# Tuning a minibinder against a phage tail assembly protein

The target is a phage tail assembly protein from Enterobacterales.

Target sequence: MSKEELQTELQAENQNTGVAVDGGVTGDNVVTLIAPITRGDMVINTVTITDAMRHPGALRGLKLFEVMQGDVNSLIKLLPRVTSPMLTEADVYAMDSSDFSALSIQVVNFFAR

Starting binder: SKREVRRIIRDIERNLAALKRLAKGDPFLEEQYEEFREEVMKFFKKHRKELEGGLEGDSPKIKRIRARFIQLWGLSLLMALYFFKENQ

This is the structural model for those sequences.
Amino acid sequence: MSKEELQTELQAENQNTGVAVDGGVTGDNVVTLIAPITRGDMVINTVTITDAMRHPGALRGLKLFEVMQGDVNSLIKLLPRVTSPMLTEADVYAMDSSDFSALSIQVVNFFAR
Amino acid sequence: SKREVRRIIRDIERNLAALKRLAKGDPFLEEQYEEFREEVMKFFKKHRKELEGGLEGDSPKIKRIRARFIQLWGLSLLMALYFFKENQ
Repeated sequence: MSKEELQTELQAENQNTGVAVDGGVTGDNVVTLIAPITRGDMVINTVTITDAMRHPGALRGLKLFEVMQGDVNSLIKLLPRVTSPMLTEADVYAMDSSDFSALSIQVVNFFAR
Repeated sequence: SKREVRRIIRDIERNLAALKRLAKGDPFLEEQYEEFREEVMKFFKKHRKELEGGLEGDSPKIKRIRARFIQLWGLSLLMALYFFKENQ
């Protein structure tokens, strides 16, 4: 199976999971938060999925298929490892559900690129 | 339908075979393959009768099984793409 055929099938299947990309996404790996996160004097308005996603160590203790399917518990543990500015597990747990969904979509789309 | 379900099962099994081949020699990918394979086999065993019946009908149970089946099919493809890219 060619890479192009795999990519096309993955894009179709990604849409079939019912997970939609928030229209507020400004880039392939950047999410503009609907509900900014305040940490001390810093206000986080955008979150980037970093190149740490390329390294197998980012998934230590996690199951890849669970991450790919958007498992909440897996993503709460993954996002702190791969976000800039770094999100804590508490940030991920407490964040607006639409923002969490947008970040999850960016993670899943990373595997399709 | 029964024919469509059997075709999708064969696709999933082919993708699992590809994952196993692509993971060879990489302990991380081998572990990820085994975890996914176990999840797929558990699903096939648990729902064997419904799958043999072609997942026909609109009961909540059949709908949930069908949704998970399609999800596992998609995951098998996404995993295959990821493993392929890791081997380039």

All structures and outcomes here come from computational predictions of the interface, not from measurements.

## Round 1: L75Y and F83L

On the binder's third helix, Leu75 rests against target Met68 and Gln69, while Phe83 grazes target Leu64. In predicted binding, the pair is a large step backward from the starting design, which remains the template. No reliable pose emerges. Tyrosine may be too bulky here, but either change could be responsible.

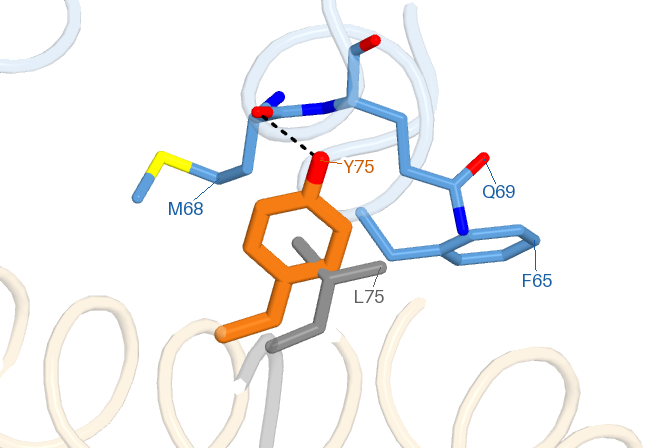
L75Y, with the old side chain gray, the new one orange, and target Phe65, Met68 and Gln69 blue. Only one of the repeated predictions is pictured each time, with dashes for its possible hydrogen bonds; the text follows the consensus of the predictions, so the two can differ.

## Round 2: F28W and K85M

Binder Phe28, on helix 2, lies against target Pro56 and Leu59. Binder Lys85, on helix 3, hydrogen-bonds to the backbone of target Arg113. Under these changes, predicted affinity hardly moves, and the template stays. Tryptophan keeps the same partners, while methionine trades the hydrogen bond for contact with target Lys3.

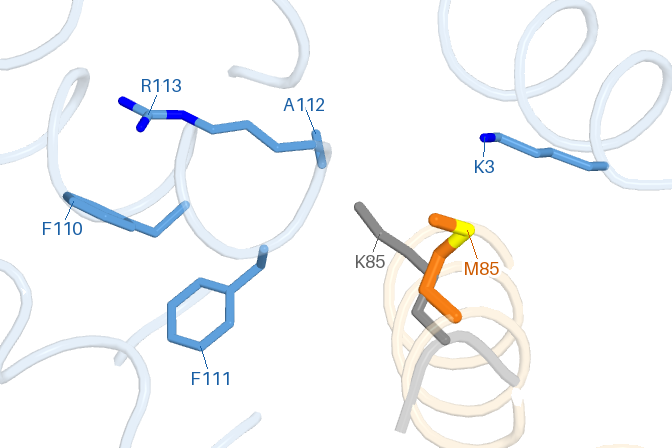
K85M with target Lys3 and Phe110 through Arg113.

## Round 3: L77S and K85A

Binder Leu77, on helix 3, touches target Leu10, and Lys85 holds target Arg113. Versus the template, the variant is predicted to bind about equally well and is not kept. The pose shifts and both contacts largely disappear, suggesting that neither original side chain is essential.

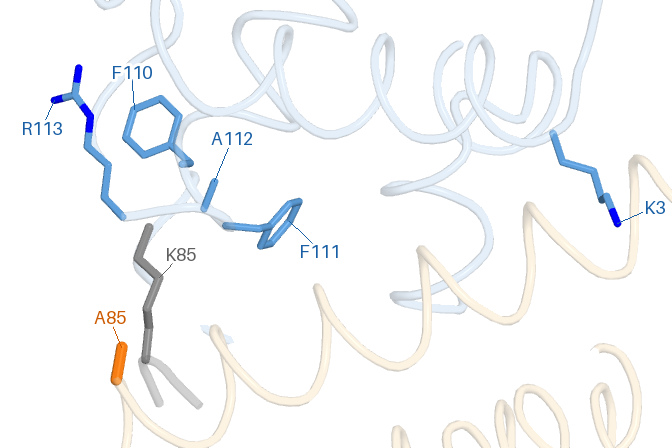
K85A with target Lys3 and Phe110 through Arg113.

## Round 4: R68M and Q71Y

On helix 3, binder Arg68 hydrogen-bonds to target Gln69, and Gln71 brushes target Glu13 and Gln69. The computed binding call is a heavy loss. With no dependable pose, the contacts cannot explain why.

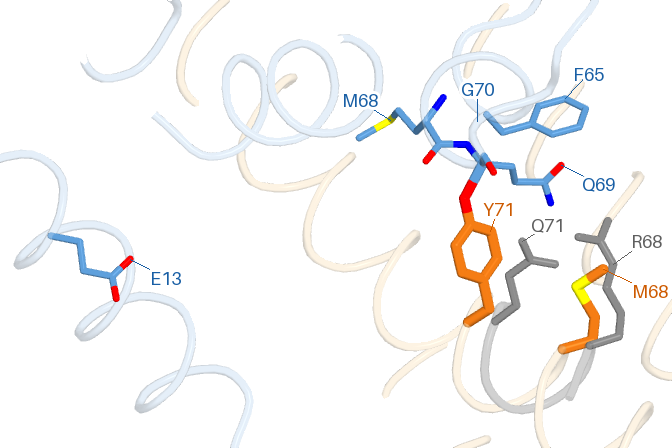
R68M and Q71Y with target Glu13, Phe65, Met68 and Gln69.

## Round 5: E35A and F84L

Binder Glu35, on helix 2, forms a salt bridge with target Lys63. Phe84, late in binder helix 3, meets target Lys3. The modeled complex suggests that the pair tightens binding, and it becomes the template.

Ala35 still touches target Lys63, and Leu84 reaches target Gln7 as well as Lys3. Elsewhere, binder Asn15 and Trp73 gain hydrogen bonds to target Glu13. The smaller side chains may let the binder settle in a way that outweighs the lost salt bridge.

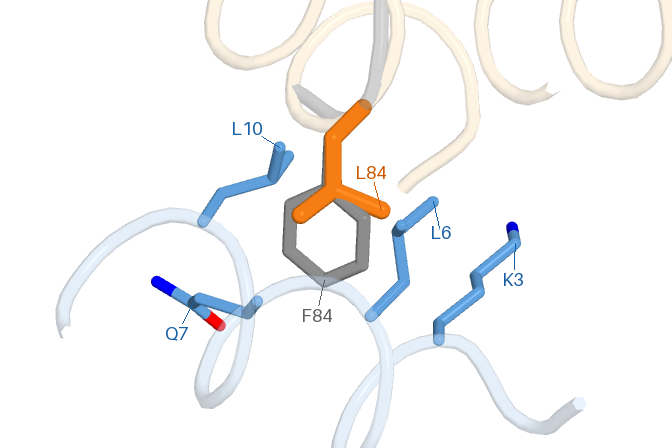
F84L with target Lys3, Leu6, Gln7 and Leu10, the old binder overlaid on the new pose.

## Round 6: L77T and K85R

Binder Leu77 now contacts target Leu10 and Asn14, while Lys85 still bonds to the target's Arg113 backbone. For binding, the pair is a predicted improvement and is carried forward.

Thr77 keeps leucine's partners and adds a hydrogen bond to target Glu13. Arg85 bonds to the target backbone at both Phe110 and Arg113. Either could help: threonine suits a partly polar surface, and arginine can reach several carbonyls at once.

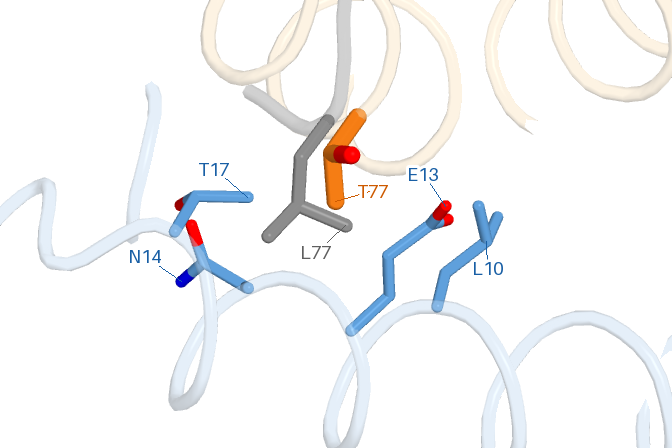
L77T with target Leu10, Glu13, Asn14 and Thr17.

## Round 7: L75I and E86Q

Binder Leu75 sits against target Met68 and Gln69, whereas Glu86, near the end of the same helix, has no steady partner. With these changes, expected affinity moves upward, and both join the template.

Ile75 adds contact with target Phe65. Gln86 touches target Pro56 and hydrogen-bonds to the target's Arg54 backbone, though binder Thr77 loses its bond to target Glu13. The gain may reflect a better hydrophobic fit, the new backbone bond, or both.

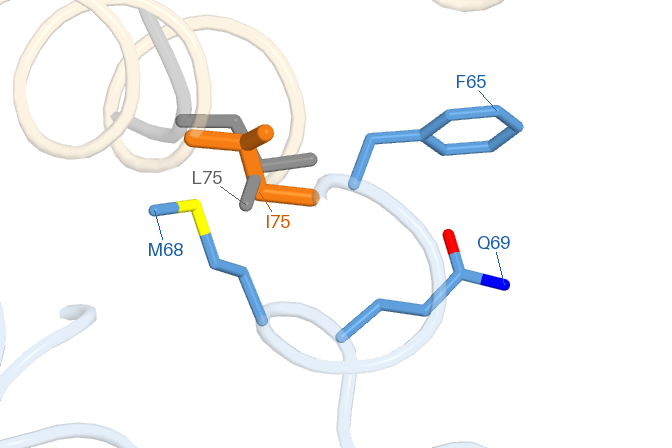
L75I with target Phe65, Met68 and Gln69.

## Round 8: N15Q and E39M

Binder Asn15, on helix 1, now only skims target Leu10 and Glu13. Glu39, on binder helix 2, leans on target Phe65. The variant is predicted to bind worse than the template and is dropped. Met39 keeps that contact, but Gln15 has no steady partner and binder Trp73 loses its bond to target Glu13, which may contribute.

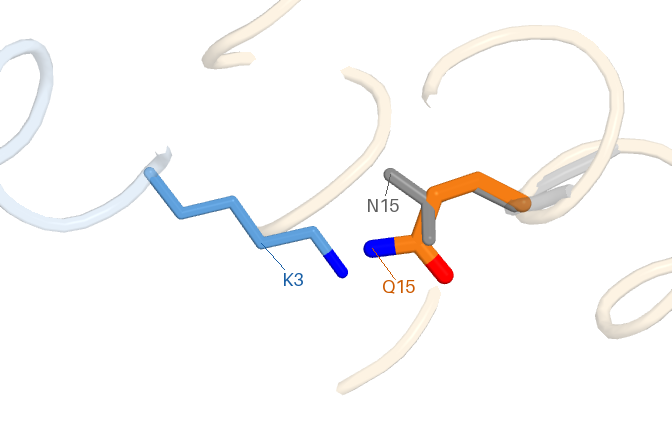
N15Q with target Lys3, the old binder overlaid on the new pose.

## Round 9: I70T

Binder Ile70, on helix 3, lightly contacts target Thr17 and Val19. The predicted binding call is essentially no change, so isoleucine stays. Threonine also just grazes target Thr17, suggesting a tolerant position at the rim.

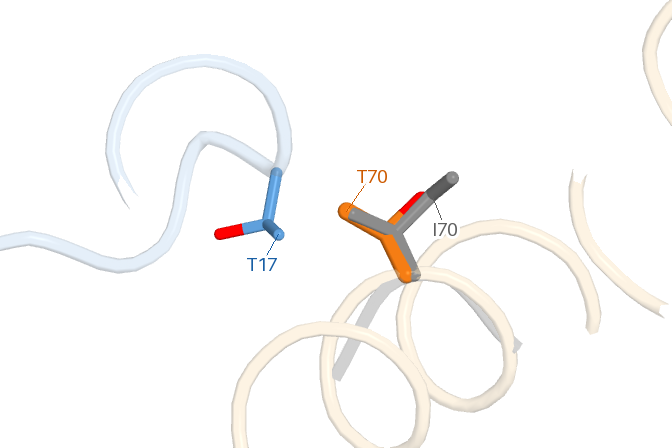
I70T with target Thr17.

## Round 10: Y82F

Binder Tyr82, on helix 3, nestles among target Leu59, Leu64 and Phe111. The model suggests that removing its hydroxyl loosens binding, so tyrosine stays. Phenylalanine touches the same three residues. The hydroxyl therefore seems useful, although these contacts do not reveal why.

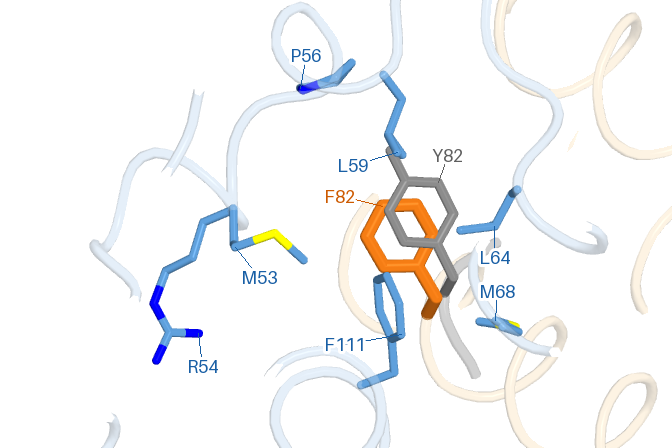
Y82F with target residues including Arg54, Leu59, Leu64 and Phe111.

## Round 11: F28Q and Q71I

Binder Phe28 covers target Pro56 and Leu59, while Gln71 skims target Val19 and Gln69. In predicted binding, this is a step backward. Gln28 gains a hydrogen bond to the target's Gly57 backbone but lets go of its Leu59, and Ile71 makes little contact. A polar group may be a poor substitute for a ring on this hydrophobic patch.

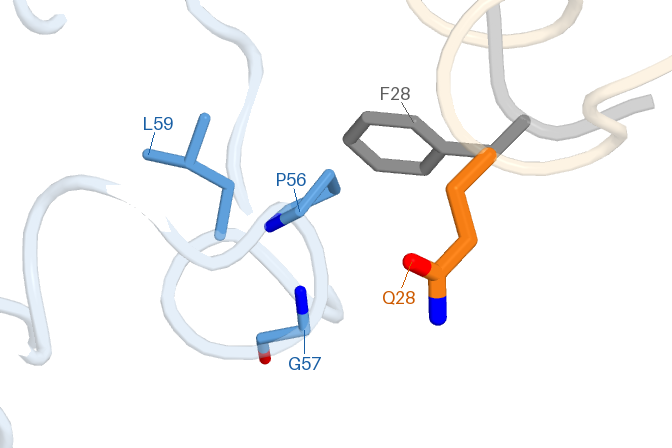
F28Q with target Pro56, Gly57 and Leu59.

## Round 12: F36D and A80L

Binder Phe36, on helix 2, presses against target Phe65, and Ala80, on helix 3, meets target Leu10. Under this pair, computed affinity falls sharply. Both new residues keep those partners, but binder Ala35 loses its contact with target Phe65. Placing a charge against an aromatic face is probably costly, and leucine may add crowding.

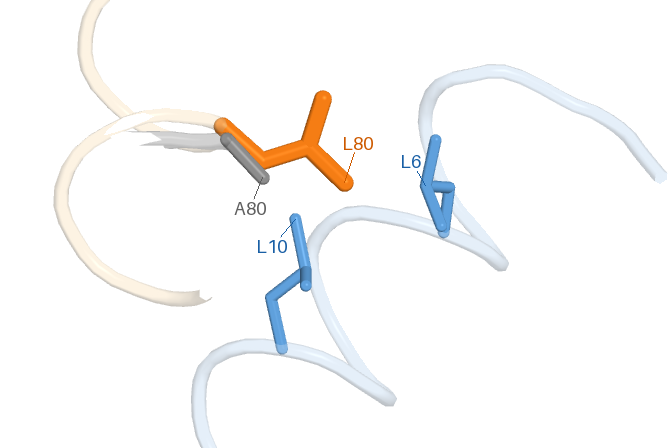
A80L with target Leu6 and Leu10.

## Round 13: F36R and L81F

Binder Phe36 again starts against target Phe65, while Leu81, on helix 3, touches target Gln7, Leu10 and Gln11. The variant is predicted to bind far worse than the template.

Arg36 stays beside target Phe65, and Phe81 contacts target Gln11 and Val21. Both charges at position 36 accompany large losses, hinting at a need for a hydrophobic residue, although neither is tested alone.

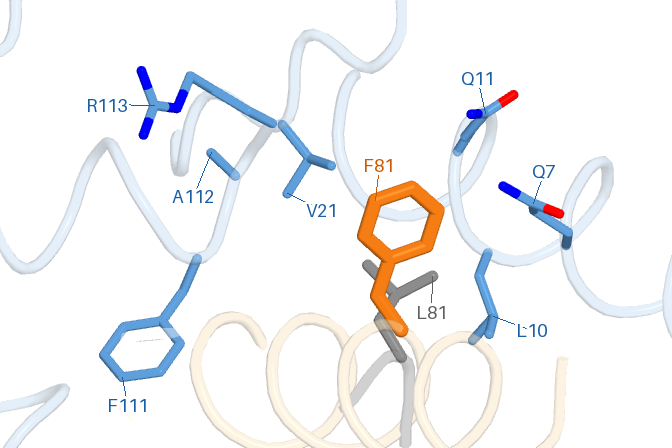
L81F with target residues including Gln7, Leu10, Gln11 and Val21.

## Round 14: R68Q and Q71S

Binder Arg68 hydrogen-bonds to target Gln69, and Gln71 lies at the edge of target Val19 and Gln69. The computed call is about even, and the template stands.

Gln68 loses the bond, and Ser71 remains marginal. That bond looks dispensable, so the loss in round 4 more likely reflects the residues introduced there, perhaps the bulky tyrosine.

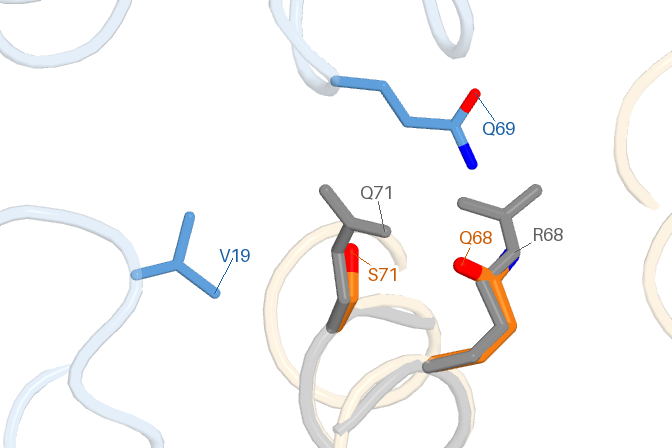
R68Q and Q71S with target Val19 and Gln69.

## Round 15: Q71V and Y82V

Binder Gln71 makes only glancing contacts, whereas Tyr82 lies against target Leu59, Leu64 and Phe111. The modeled complex points to much looser binding.

Val71 stays peripheral. Val82 touches target Met68 and Phe111 but reaches neither leucine, and binder Gln86 loses its hold on target Arg54 and Pro56. Valine is probably too short to replace the ring.

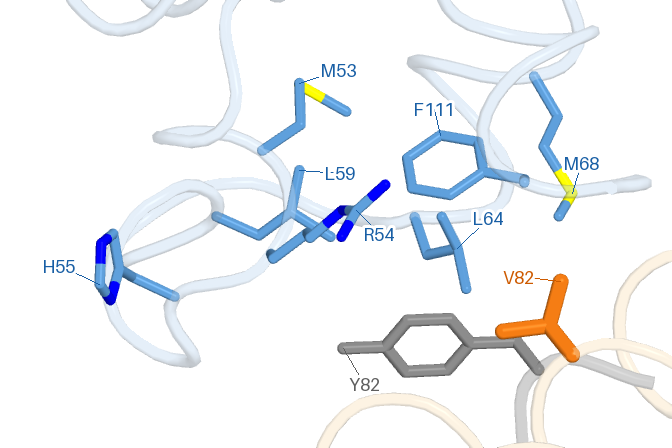
Y82V with target residues including Leu59, Leu64, Met68 and Phe111.

## Round 16: Q71F and G74E

On helix 3, binder Gln71 brushes target Val19 and Gln69, and Gly74 sits close to target Asn14, Thr17 and Val19. The pair is a predicted step back in binding.

Phe71 engages target Gln69 and Glu74 meets target Thr17 and Val19, but binder Trp73 loses its bond to target Glu13. The added bulk may disturb neighboring interactions.

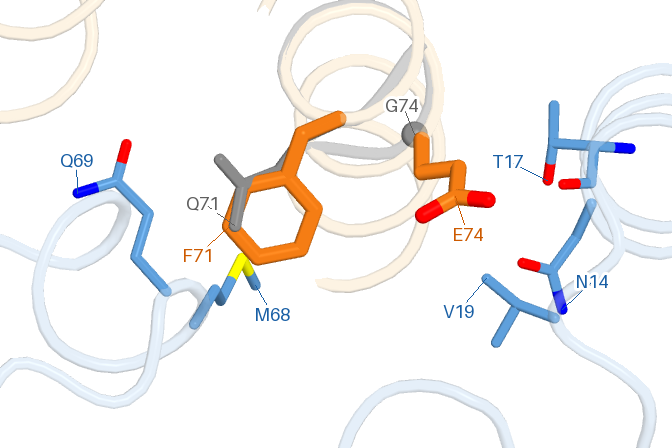
Q71F and G74E with target Asn14, Thr17, Val19, Met68 and Gln69.

## Round 17: D11R

Binder Asp11, on helix 1, lies against target Glu13, putting two negative charges together. With D11R, predicted affinity rises, and the change enters the template. Arg11 hardly contacts that glutamate, so the benefit probably comes from relieving repulsion, with no steady salt bridge needed.

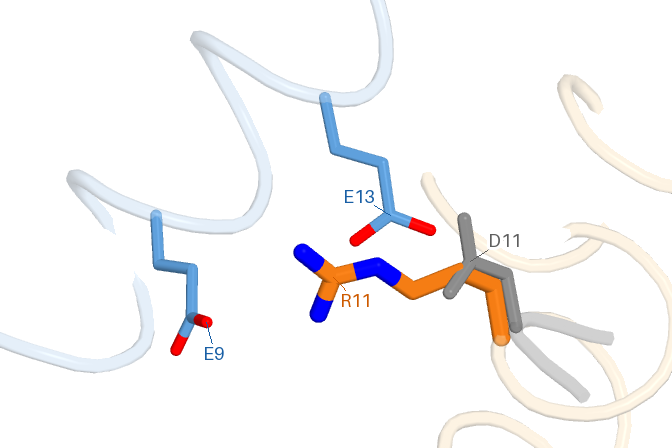
D11R with target Glu9 and Glu13.

## Round 18: R68F and L78A

Binder Arg68 bonds to target Gln69. Leu78, on the same binder helix, is surrounded by target Asn14, Ala20, Met68, Phe111 and Ala112. Versus the template, the variant is expected to bind far worse.

Phe68 only grazes target Gln69, and Ala78 retains just target Met68. Since round 14 tolerates losing the arginine, the emptied pocket is the likelier cause.

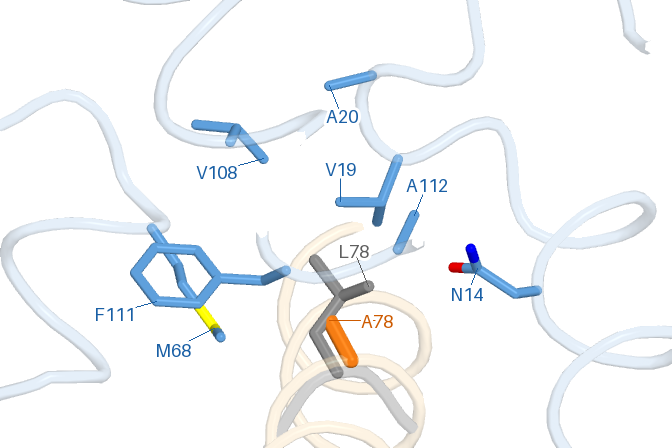
L78A with target residues including Asn14, Ala20, Met68, Phe111 and Ala112.

## Round 19: E39M and M79L

Binder Glu39 touches target Phe65, while Met79, on helix 3, spans target Leu64, Phe65 and Met68. The predicted binding call is a loss, and the pair is dropped.

Met39 keeps its contact, but Leu79 no longer reaches target Phe65. Flexible methionine may fit better at 79, although E39M also appears in the loss in round 8 and could be responsible.

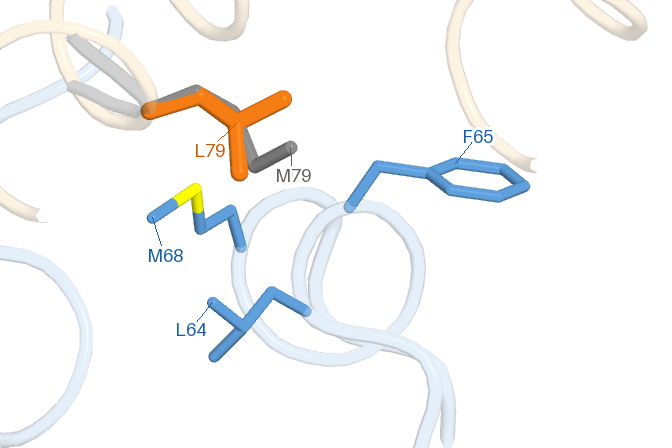
M79L with target Leu64, Phe65 and Met68.

## What this target wants

The best design is the template from round 17, predicted to bind far better than the start. It carries D11R, E35A, L75I, L77T, F84L, K85R and E86Q.

Final binder: SKREVRRIIRRIERNLAALKRLAKGDPFLEEQYEAFREEVMKFFKKHRKELEGGLEGDSPKIKRIRARFIQLWGISTLMALYFLRQNQ

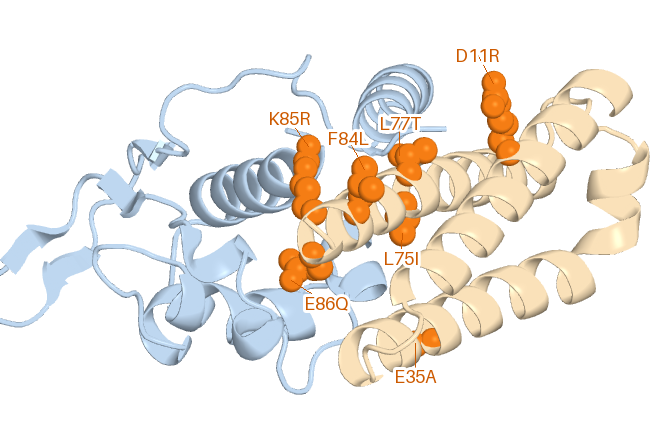
The final complex, with the target pale blue, the binder pale orange, and side chains that differ from the start as orange spheres.

The predictions favor a hydrophobic center on binder helix 3, with Ile75, Leu78, Met79 and Tyr82 covering the target surface around Leu64, Phe65, Met68 and Phe111. The evidence is cleanest at 82, where tyrosine beats even phenylalanine. Paired changes also support aromatic rings at binder positions 28 and 36, alanine at 35, and leucines at 81 and 84.

Around that center, the predictions favor polar side chains. Binder Gln32, Arg85 and Gln86 hydrogen-bond to the target backbone, while binder Asn15, Trp73 and Thr77 engage target Glu13 and Asn14. Arginine is preferred to aspartate at binder position 11, beside the target's Glu13.

With the caution that these changes come in pairs, the predictions argue against charge at binder position 36, small side chains at 78 or 82, large rings at 71, 75 or 81, and glutamate in place of Gly74.